A tryptophan on a helix marks this site on the target, a DUF982 domain-containing protein from Phyllobacteriaceae. The binder is a nanobody, numbered straight along its chain rather than by an antibody scheme. All structures and binding outcomes here come from computation, not measurement.

Target: MSDKRFPIPVMVTIGETGQRAISTVWEAIECLRSYWPAKNGPSYRRALQACMDALDGWKPAHKARHAFISAAREAGIFLDTRLHH

Starting nanobody: QVQLVESGGGMVQPGGSLRLSCAASGFTENHLLMSWVRRAPGKGPEWVSTILDEFGLTSYADSVKGRFTISRDNAKNTLYLQMNSLKPEDTALYYCATTEFENFKPETHWGQGTQVTVSS

Structure prediction before any mutation:
């Protein structure tokens, strides 16, 4: 299976250890499965489904990214930062 | 050590059905993400379907939607693929795969594959 990249990484807080840039669909799935503070919100299930759907090599990652951001905001772990170039 | 053993492949006419099984053992982690991947002769791997048993979530490649159904028996740690309305283009070696993560580094384990041949 190919590792589908987000167009722009999503910054989140993971546990109490700090922040992480989530750059791929696989990283997002791991974050949702293993590091999510509460697996019971409506945006959580939608994000997990959207990320699984993006494993299809023909589907773009941007829908998974948007759903992941929504779930991260719902869980209170989203970091709205911009990367310098 | 993780072991994956596929079975249920065979020869079938177009329009037929087969059910593949994958017996999984040796896991050190719970709740693995499990997939079916196929490889037609002379082609690279093509993802078919993935199941994540949290909330009963499944996903399918467009080429198999409505014809294939993935399922898992968590008590037996066995993955299934029900294949209906088979077409000649479904002919391939079908692999069971699991993906594990450690520190955001995916590691995929593969079975040996089971052959599916769809021909008139």
């Amino acid at each position: 299976m190919s590792d589908k990249r987000f167009p722009i990484p999503v910054m989140v807080t993971i546990g109490e250890t700090g922040q992480r840039a989530i750059s791929t669909v696989w990283e997002a799935i791991e974050c949702l499965r293993s590091y999510w503070p509460a697996k019971n919100g409506p945006s959580y299930r939608r994000a997990l489904q959207a990320c699984m759907d993006a494993l299809d090599g023909w589907k773009p990652a941007h829908k998974a990214r948007h759903a992941f951001i929504s779930a991260a905001r719902e869980a209170g772990i989203f970091l709205d930062t911009r990367l310098h170039h | 050590q993780v072991q994956l053993v596929e079975s249920g492949g065979g020869m079938v006419q177009p329009g037929g059905s087969l059910r593949l099984s994958c017996a999984a053992s040796g896991f050190t982690e719970n709740h693995l993400l499990m997939s079916w991947v196929r490889r037609a002769p002379g082609k690279g791997p093509e993802w078919v379907s993935t199941i994540l048993d949290e909330f009963g979530l499944t996903s399918y490649a467009d080429s198999v939607k409505g014809r294939f159904t993935i399922s898992r028996d968590n008590a037996k740690n066995t993955l299934y693929l029900q294949m209906n309305s088979l077409k000649p283009e479904d002919t391939a070696l079908y692999y069971c795969a699991t993906t594990e993560f450690e520190n955001f580094k995916p590691e995929t384990h593969w079975g040996q594959g089971t052959q599916v041949t769809v021909s008139s």

That tryptophan, W26, meets binder L33, T99 and F101. Nearby, binder F104 lies between the target's helix and strands, while CDR2 covers a second target helix bearing L48, Q49 and M52. Each variant is made from the template, the best design so far, beginning with this one.

F101R replaces a CDR3 ring that rests against target W26 and E30. It is likely a major setback. No reliable bound structure emerges. Arginine could in principle pair with target E30, but that apparently cannot replace aromatic packing against the tryptophan.

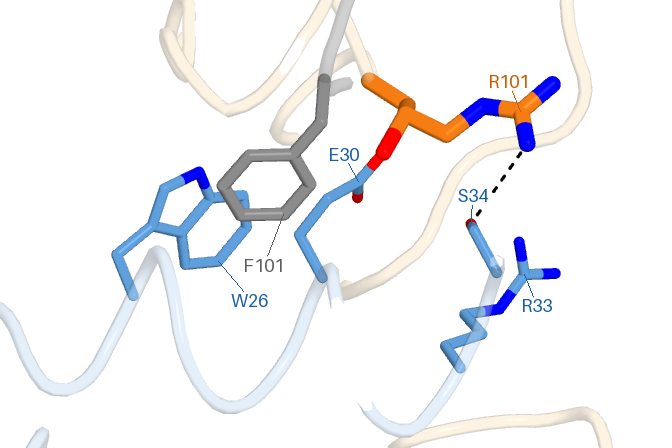
F101R near target W26, E30 and R33, with the old side chain gray, the new one orange and target residues blue. Throughout, dashed lines are the polar contacts of just the one model drawn; only those that persist from model to model count as bonds in the text.

L57Q and T99Y change a CDR2 leucine touching target L48, Q49 and M52, and a CDR3 threonine touching target W26. If both edits were made, binding would probably be severely compromised. The binder cannot be placed with confidence. Glutamine may suit the nonpolar patch poorly, or tyrosine may crowd the tryptophan.

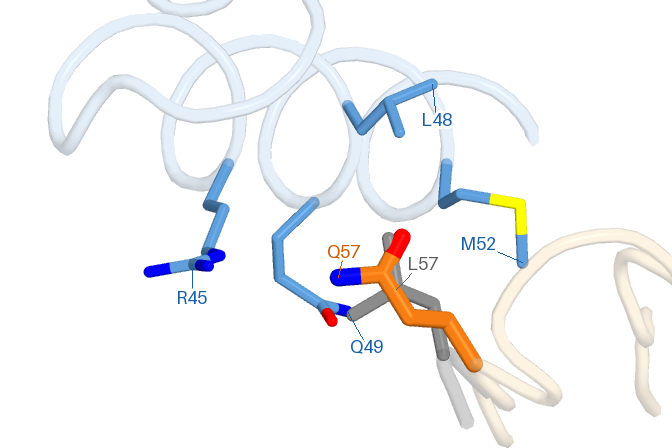
L57Q beside target L48, Q49 and M52.

E54S and S59G shorten two CDR2 residues: E54 forms a salt bridge with target K39, while S59 touches target M52 and hydrogen-bonds to target D53. For this variant, predicted affinity declines. The new serine only grazes target R33, the glycine only grazes M52, and binder L57 also leaves M52. Losing either polar link could be responsible, and new packing by binder T50 and W110 does not appear to compensate.

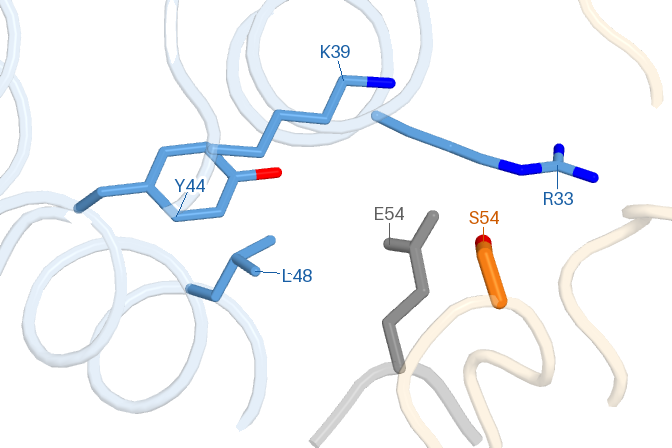
E54S with target R33, K39, Y44 and L48.

T108I alters a CDR3 threonine that has no steady contact with the target. Its predicted affinity exceeds that of the template. The isoleucine reaches target M1, and this added nonpolar contact plausibly outweighs the loss of a backbone hydrogen bond between binder F104 and target E30. T108I is carried forward.

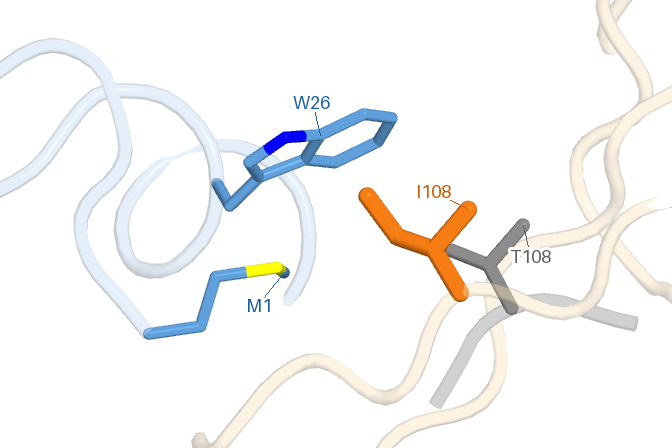
T108I with target M1 and W26.

H31W changes a CDR1 residue that makes a backbone hydrogen bond with target R33, and T99V changes the threonine against target W26. The pair is likely a setback. Valine keeps the W26 contact, the new tryptophan lies against R33 without the hydrogen bond, and binder T50 loses target L55. The missing bond may matter, but neither edit is tested alone.

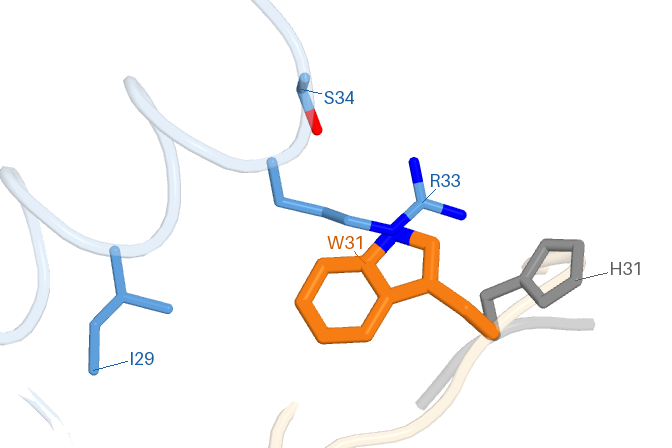
H31W near target I29, R33 and S34.

D53V and F55I both fall in CDR2, where D53 has no steady partner and F55 lies against target K39, Y44, R45 and L48. With these edits, binding would probably be improved. The valine still has no steady partner, and the isoleucine only brushes target R33 and L48. Elsewhere, binder L33 gains target I29, binder L57 trades target M52 for Q49, and binder N103 gains a backbone hydrogen bond with target E30. The salt bridge to target K39 is lost. The local contacts do not explain the gain, though the binder may settle better as a whole. Both edits join the template.

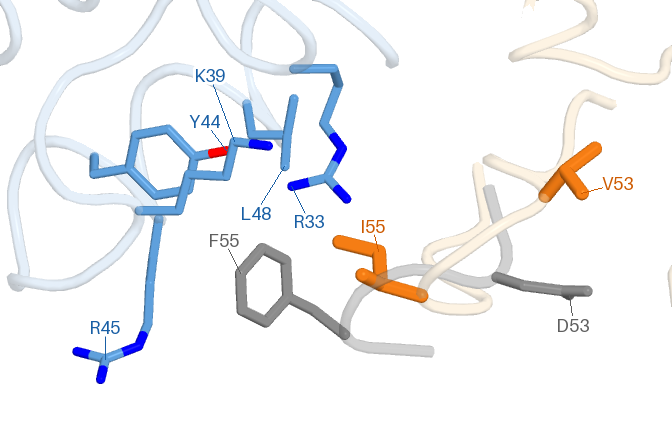
F55I and D53V with target R33, K39, Y44, R45 and L48.

T50F enlarges a CDR2 residue touching target M52 and L55. It comes with F104K, which replaces the CDR3 ring nestled among target I14, R20, I22, E27, E30, C31 and Y35. The variant's computed affinity falls. Binder F50 touches target M1, L55 and W58, while the lysine keeps only target E27. Vacating that partly nonpolar pocket seems the likelier cause, although T50F may contribute.

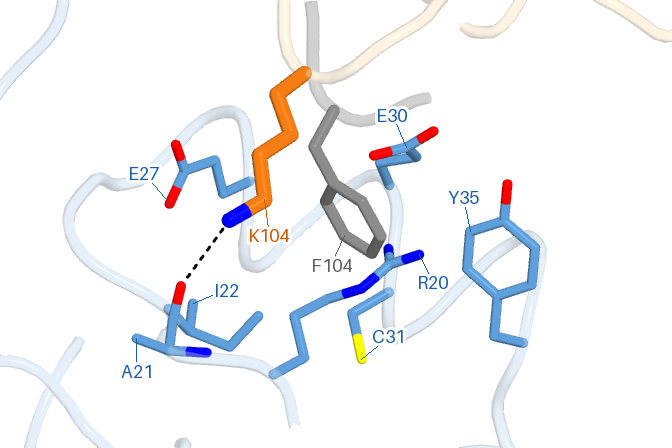
F104K among target R20, I22, E27, E30 and Y35.

F104M changes the same pocket residue on its own. Its modelled affinity trails that of the template. Methionine retains much of the packing and the backbone hydrogen bond with target E30, which F104 makes again in this template, but it misses I14 and I22 on the target's strands. A flexible nonpolar chain apparently fills the space less well than a broad ring.

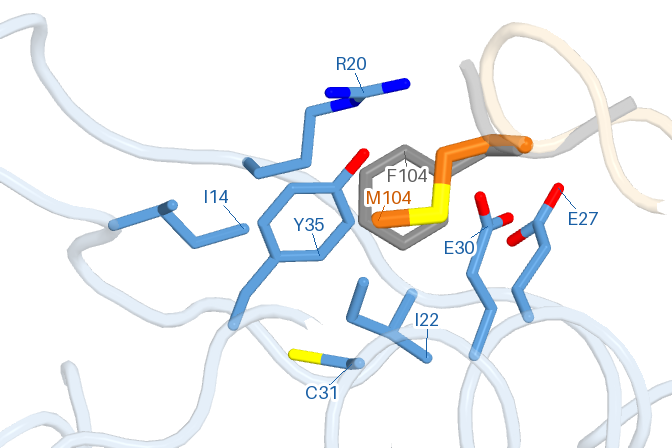
F104M with target I14, I22, E30 and Y35.

L33D changes a CDR1 leucine touching target W26, I29 and M52, while F104L changes the ring in the pocket. Together they are likely a severe setback. There is no dependable model of the complex. Burying a carboxylate among nonpolar side chains is probably costly, and leucine may also underfill the pocket.

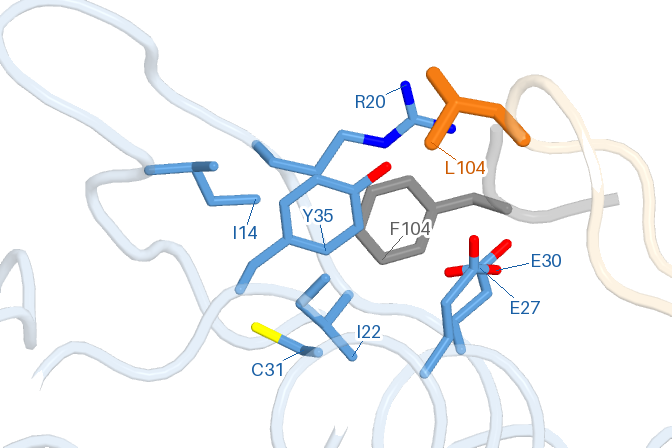
F104L, overlaid on the template's pose, with target I14, I22, C31 and Y35.

T58H alters a CDR2 residue with a backbone hydrogen bond to target Q49, and F104A trims the pocket ring to a methyl group. If these edits were made, binding would probably be badly compromised. The prediction settles on no clear arrangement. An emptied pocket is a natural explanation, though the histidine's share is unknown.

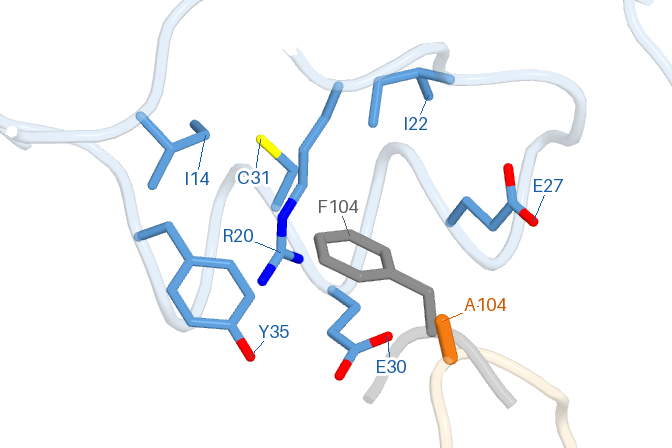
F104A among target I14, R20, I22, E27 and Y35.

E102V removes a CDR3 acid that only skims target E30. Predicted affinity holds about steady, and the template stays. Valine skims the same residue, suggesting that this position is too peripheral for relief of charge repulsion to count.

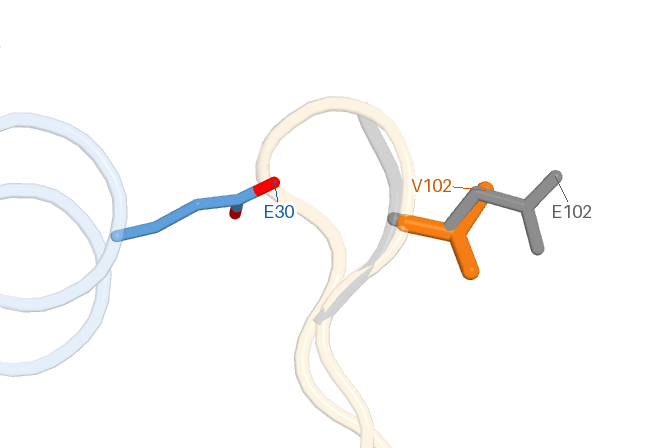
E102V beside target E30.

L52R replaces a CDR2 leucine seated against target R33, L48 and M52. Its expected affinity falls far short of the template's. No trustworthy complex is obtained. A long, positive side chain probably fits poorly on a nonpolar patch bordered by the target's own arginine.

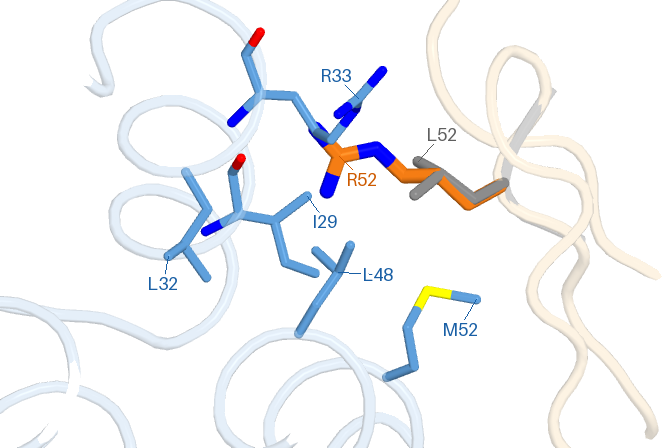
L52R, overlaid on the template's pose, with target I29, R33, L48 and M52.

L32F enlarges a CDR1 residue in light contact with target R33 and S34. It is likely a wash and is not kept. The ring only brushes R33, while binder L57 regains target M52 and binder N103 loses its bond to target E30. The added bulk seems to find little to cover at this edge.

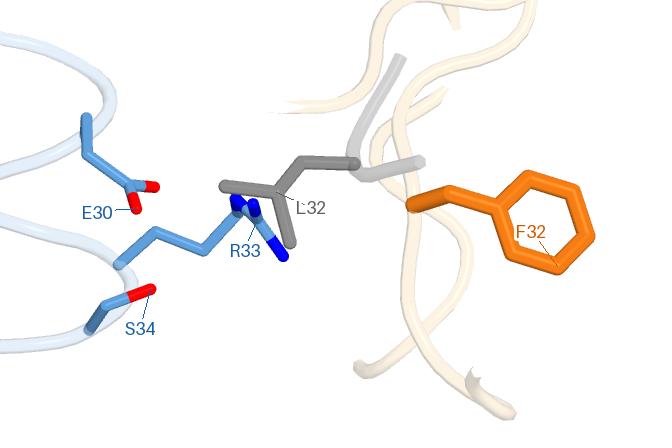
Binder L32F near target E30, R33 and S34.

E54D shortens the CDR2 acid, now salt-bridged to target R33, and K105H changes a CDR3 residue that grazes target E30. With both made, binding would probably be about the same, so the template stands. Aspartate keeps the bridge, histidine stays marginal, and binder I55 closes on R33. Either acid appears able to reach the arginine.

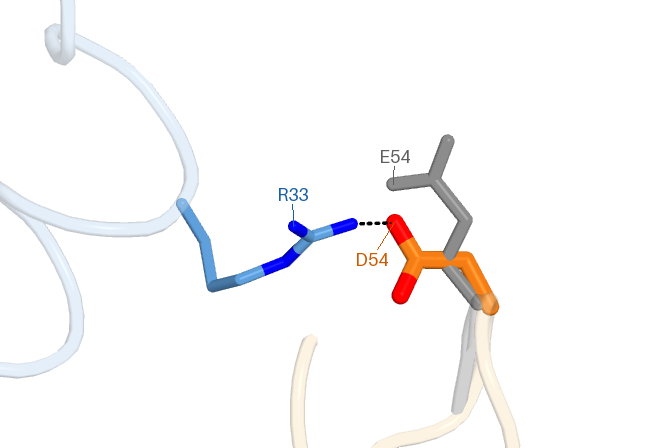
E54D beside target R33.

L57N changes the CDR2 leucine on target L48 and Q49, and K105D reverses the charge near target E30. Predicted affinity drops sharply. The bound arrangement is too uncertain to read. As with the glutamine variant, an amide may suit position 57 poorly, but repulsion between the new aspartate and target E30 is also possible.

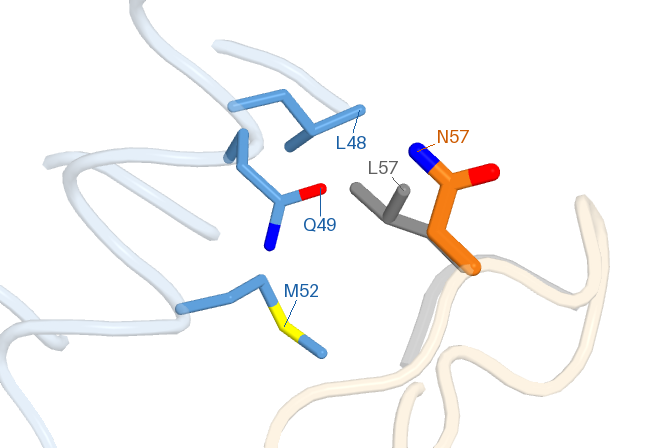
L57N, overlaid on the template's pose, with target L48, Q49 and M52.

L33Y and T58Y put tyrosines in place of the leucine on target W26, I29 and M52 and the threonine bonded to target Q49. Their computed affinity trails that of the template. Binder Y33 keeps W26 and I29 and hydrogen-bonds to target R33, but gives up M52. Binder Y58 preserves the backbone bond. Both binder N103 and F104 lose their backbone bonds with target E30, so added bulk may displace CDR3, though the two edits cannot be separated.

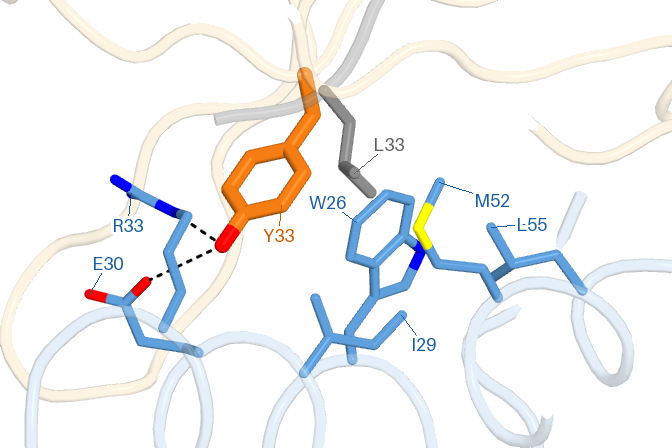
L33Y among target W26, I29, R33 and M52.

L57F swaps the leucine on target L48 and Q49 for an aromatic residue. It is likely a setback. The ring keeps both contacts and adds target R45, so the contacts alone do not explain the decline. Its size or shape may sit awkwardly on this helix.

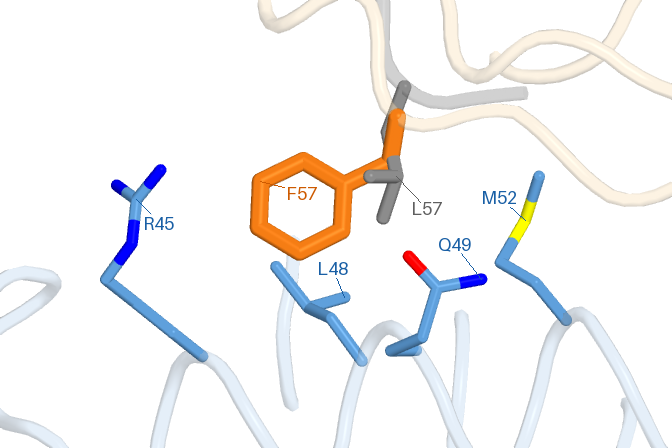
L57F with target R45, L48, Q49 and M52.

L57V puts a smaller branched residue in place of that same leucine on target L48 and Q49. Binding would probably be essentially untouched, and the edit is not adopted. Valine touches both residues and target M52, while binder L32 and V53 pick up contacts with target R33. Across the variants at position 57, a modest aliphatic side chain seems to matter more than extra contacts.

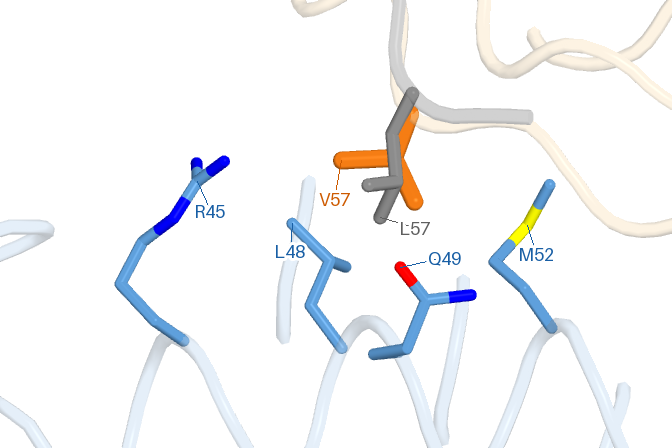
L57V with target R45, L48, Q49 and M52.

The best design overall carries D53V, F55I and T108I. It is predicted to bind far better than the starting nanobody, with moderate confidence in the modelled interface.

Final nanobody: QVQLVESGGGMVQPGGSLRLSCAASGFTENHLLMSWVRRAPGKGPEWVSTILVEIGLTSYADSVKGRFTISRDNAKNTLYLQMNSLKPEDTALYYCATTEFENFKPEIHWGQGTQVTVSS

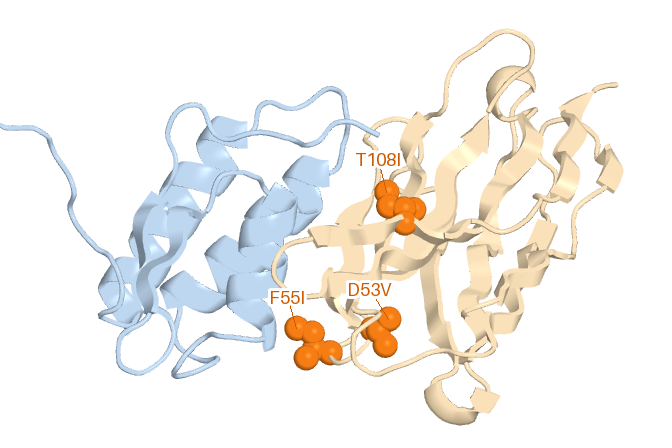
The whole final complex, with the target pale blue, the binder pale orange and the side chains from D53V, F55I and T108I as orange spheres.

The predictions favor two aromatic anchors in the binder's CDR3: F101 against target W26 and E30, and F104 reaching into the pocket as far as target I14 and I22. Alongside them they favor aliphatic residues, with L33 on target W26, I29 and M52, L52 on target R33, L48 and M52, and leucine or valine at 57 on target L48 and Q49. Isoleucine at binder position 108 extends this nonpolar surface over target M1 and W26. Binder V53 and I55 are favored as a pair, with their separate contributions unknown.

Either acid at binder position 54 can pair with target R33, and positions 32, 102 and 105 tolerate phenylalanine, valine and histidine respectively, with no predicted gain. The clearest things to avoid are arginine at 52 or 101, phenylalanine at 57 and removal of the ring at 104. On the weaker evidence of paired edits, the predictions also disfavor charge or bulk at 33, amides at 57, and stripping the polar contacts from 54 and 59 together.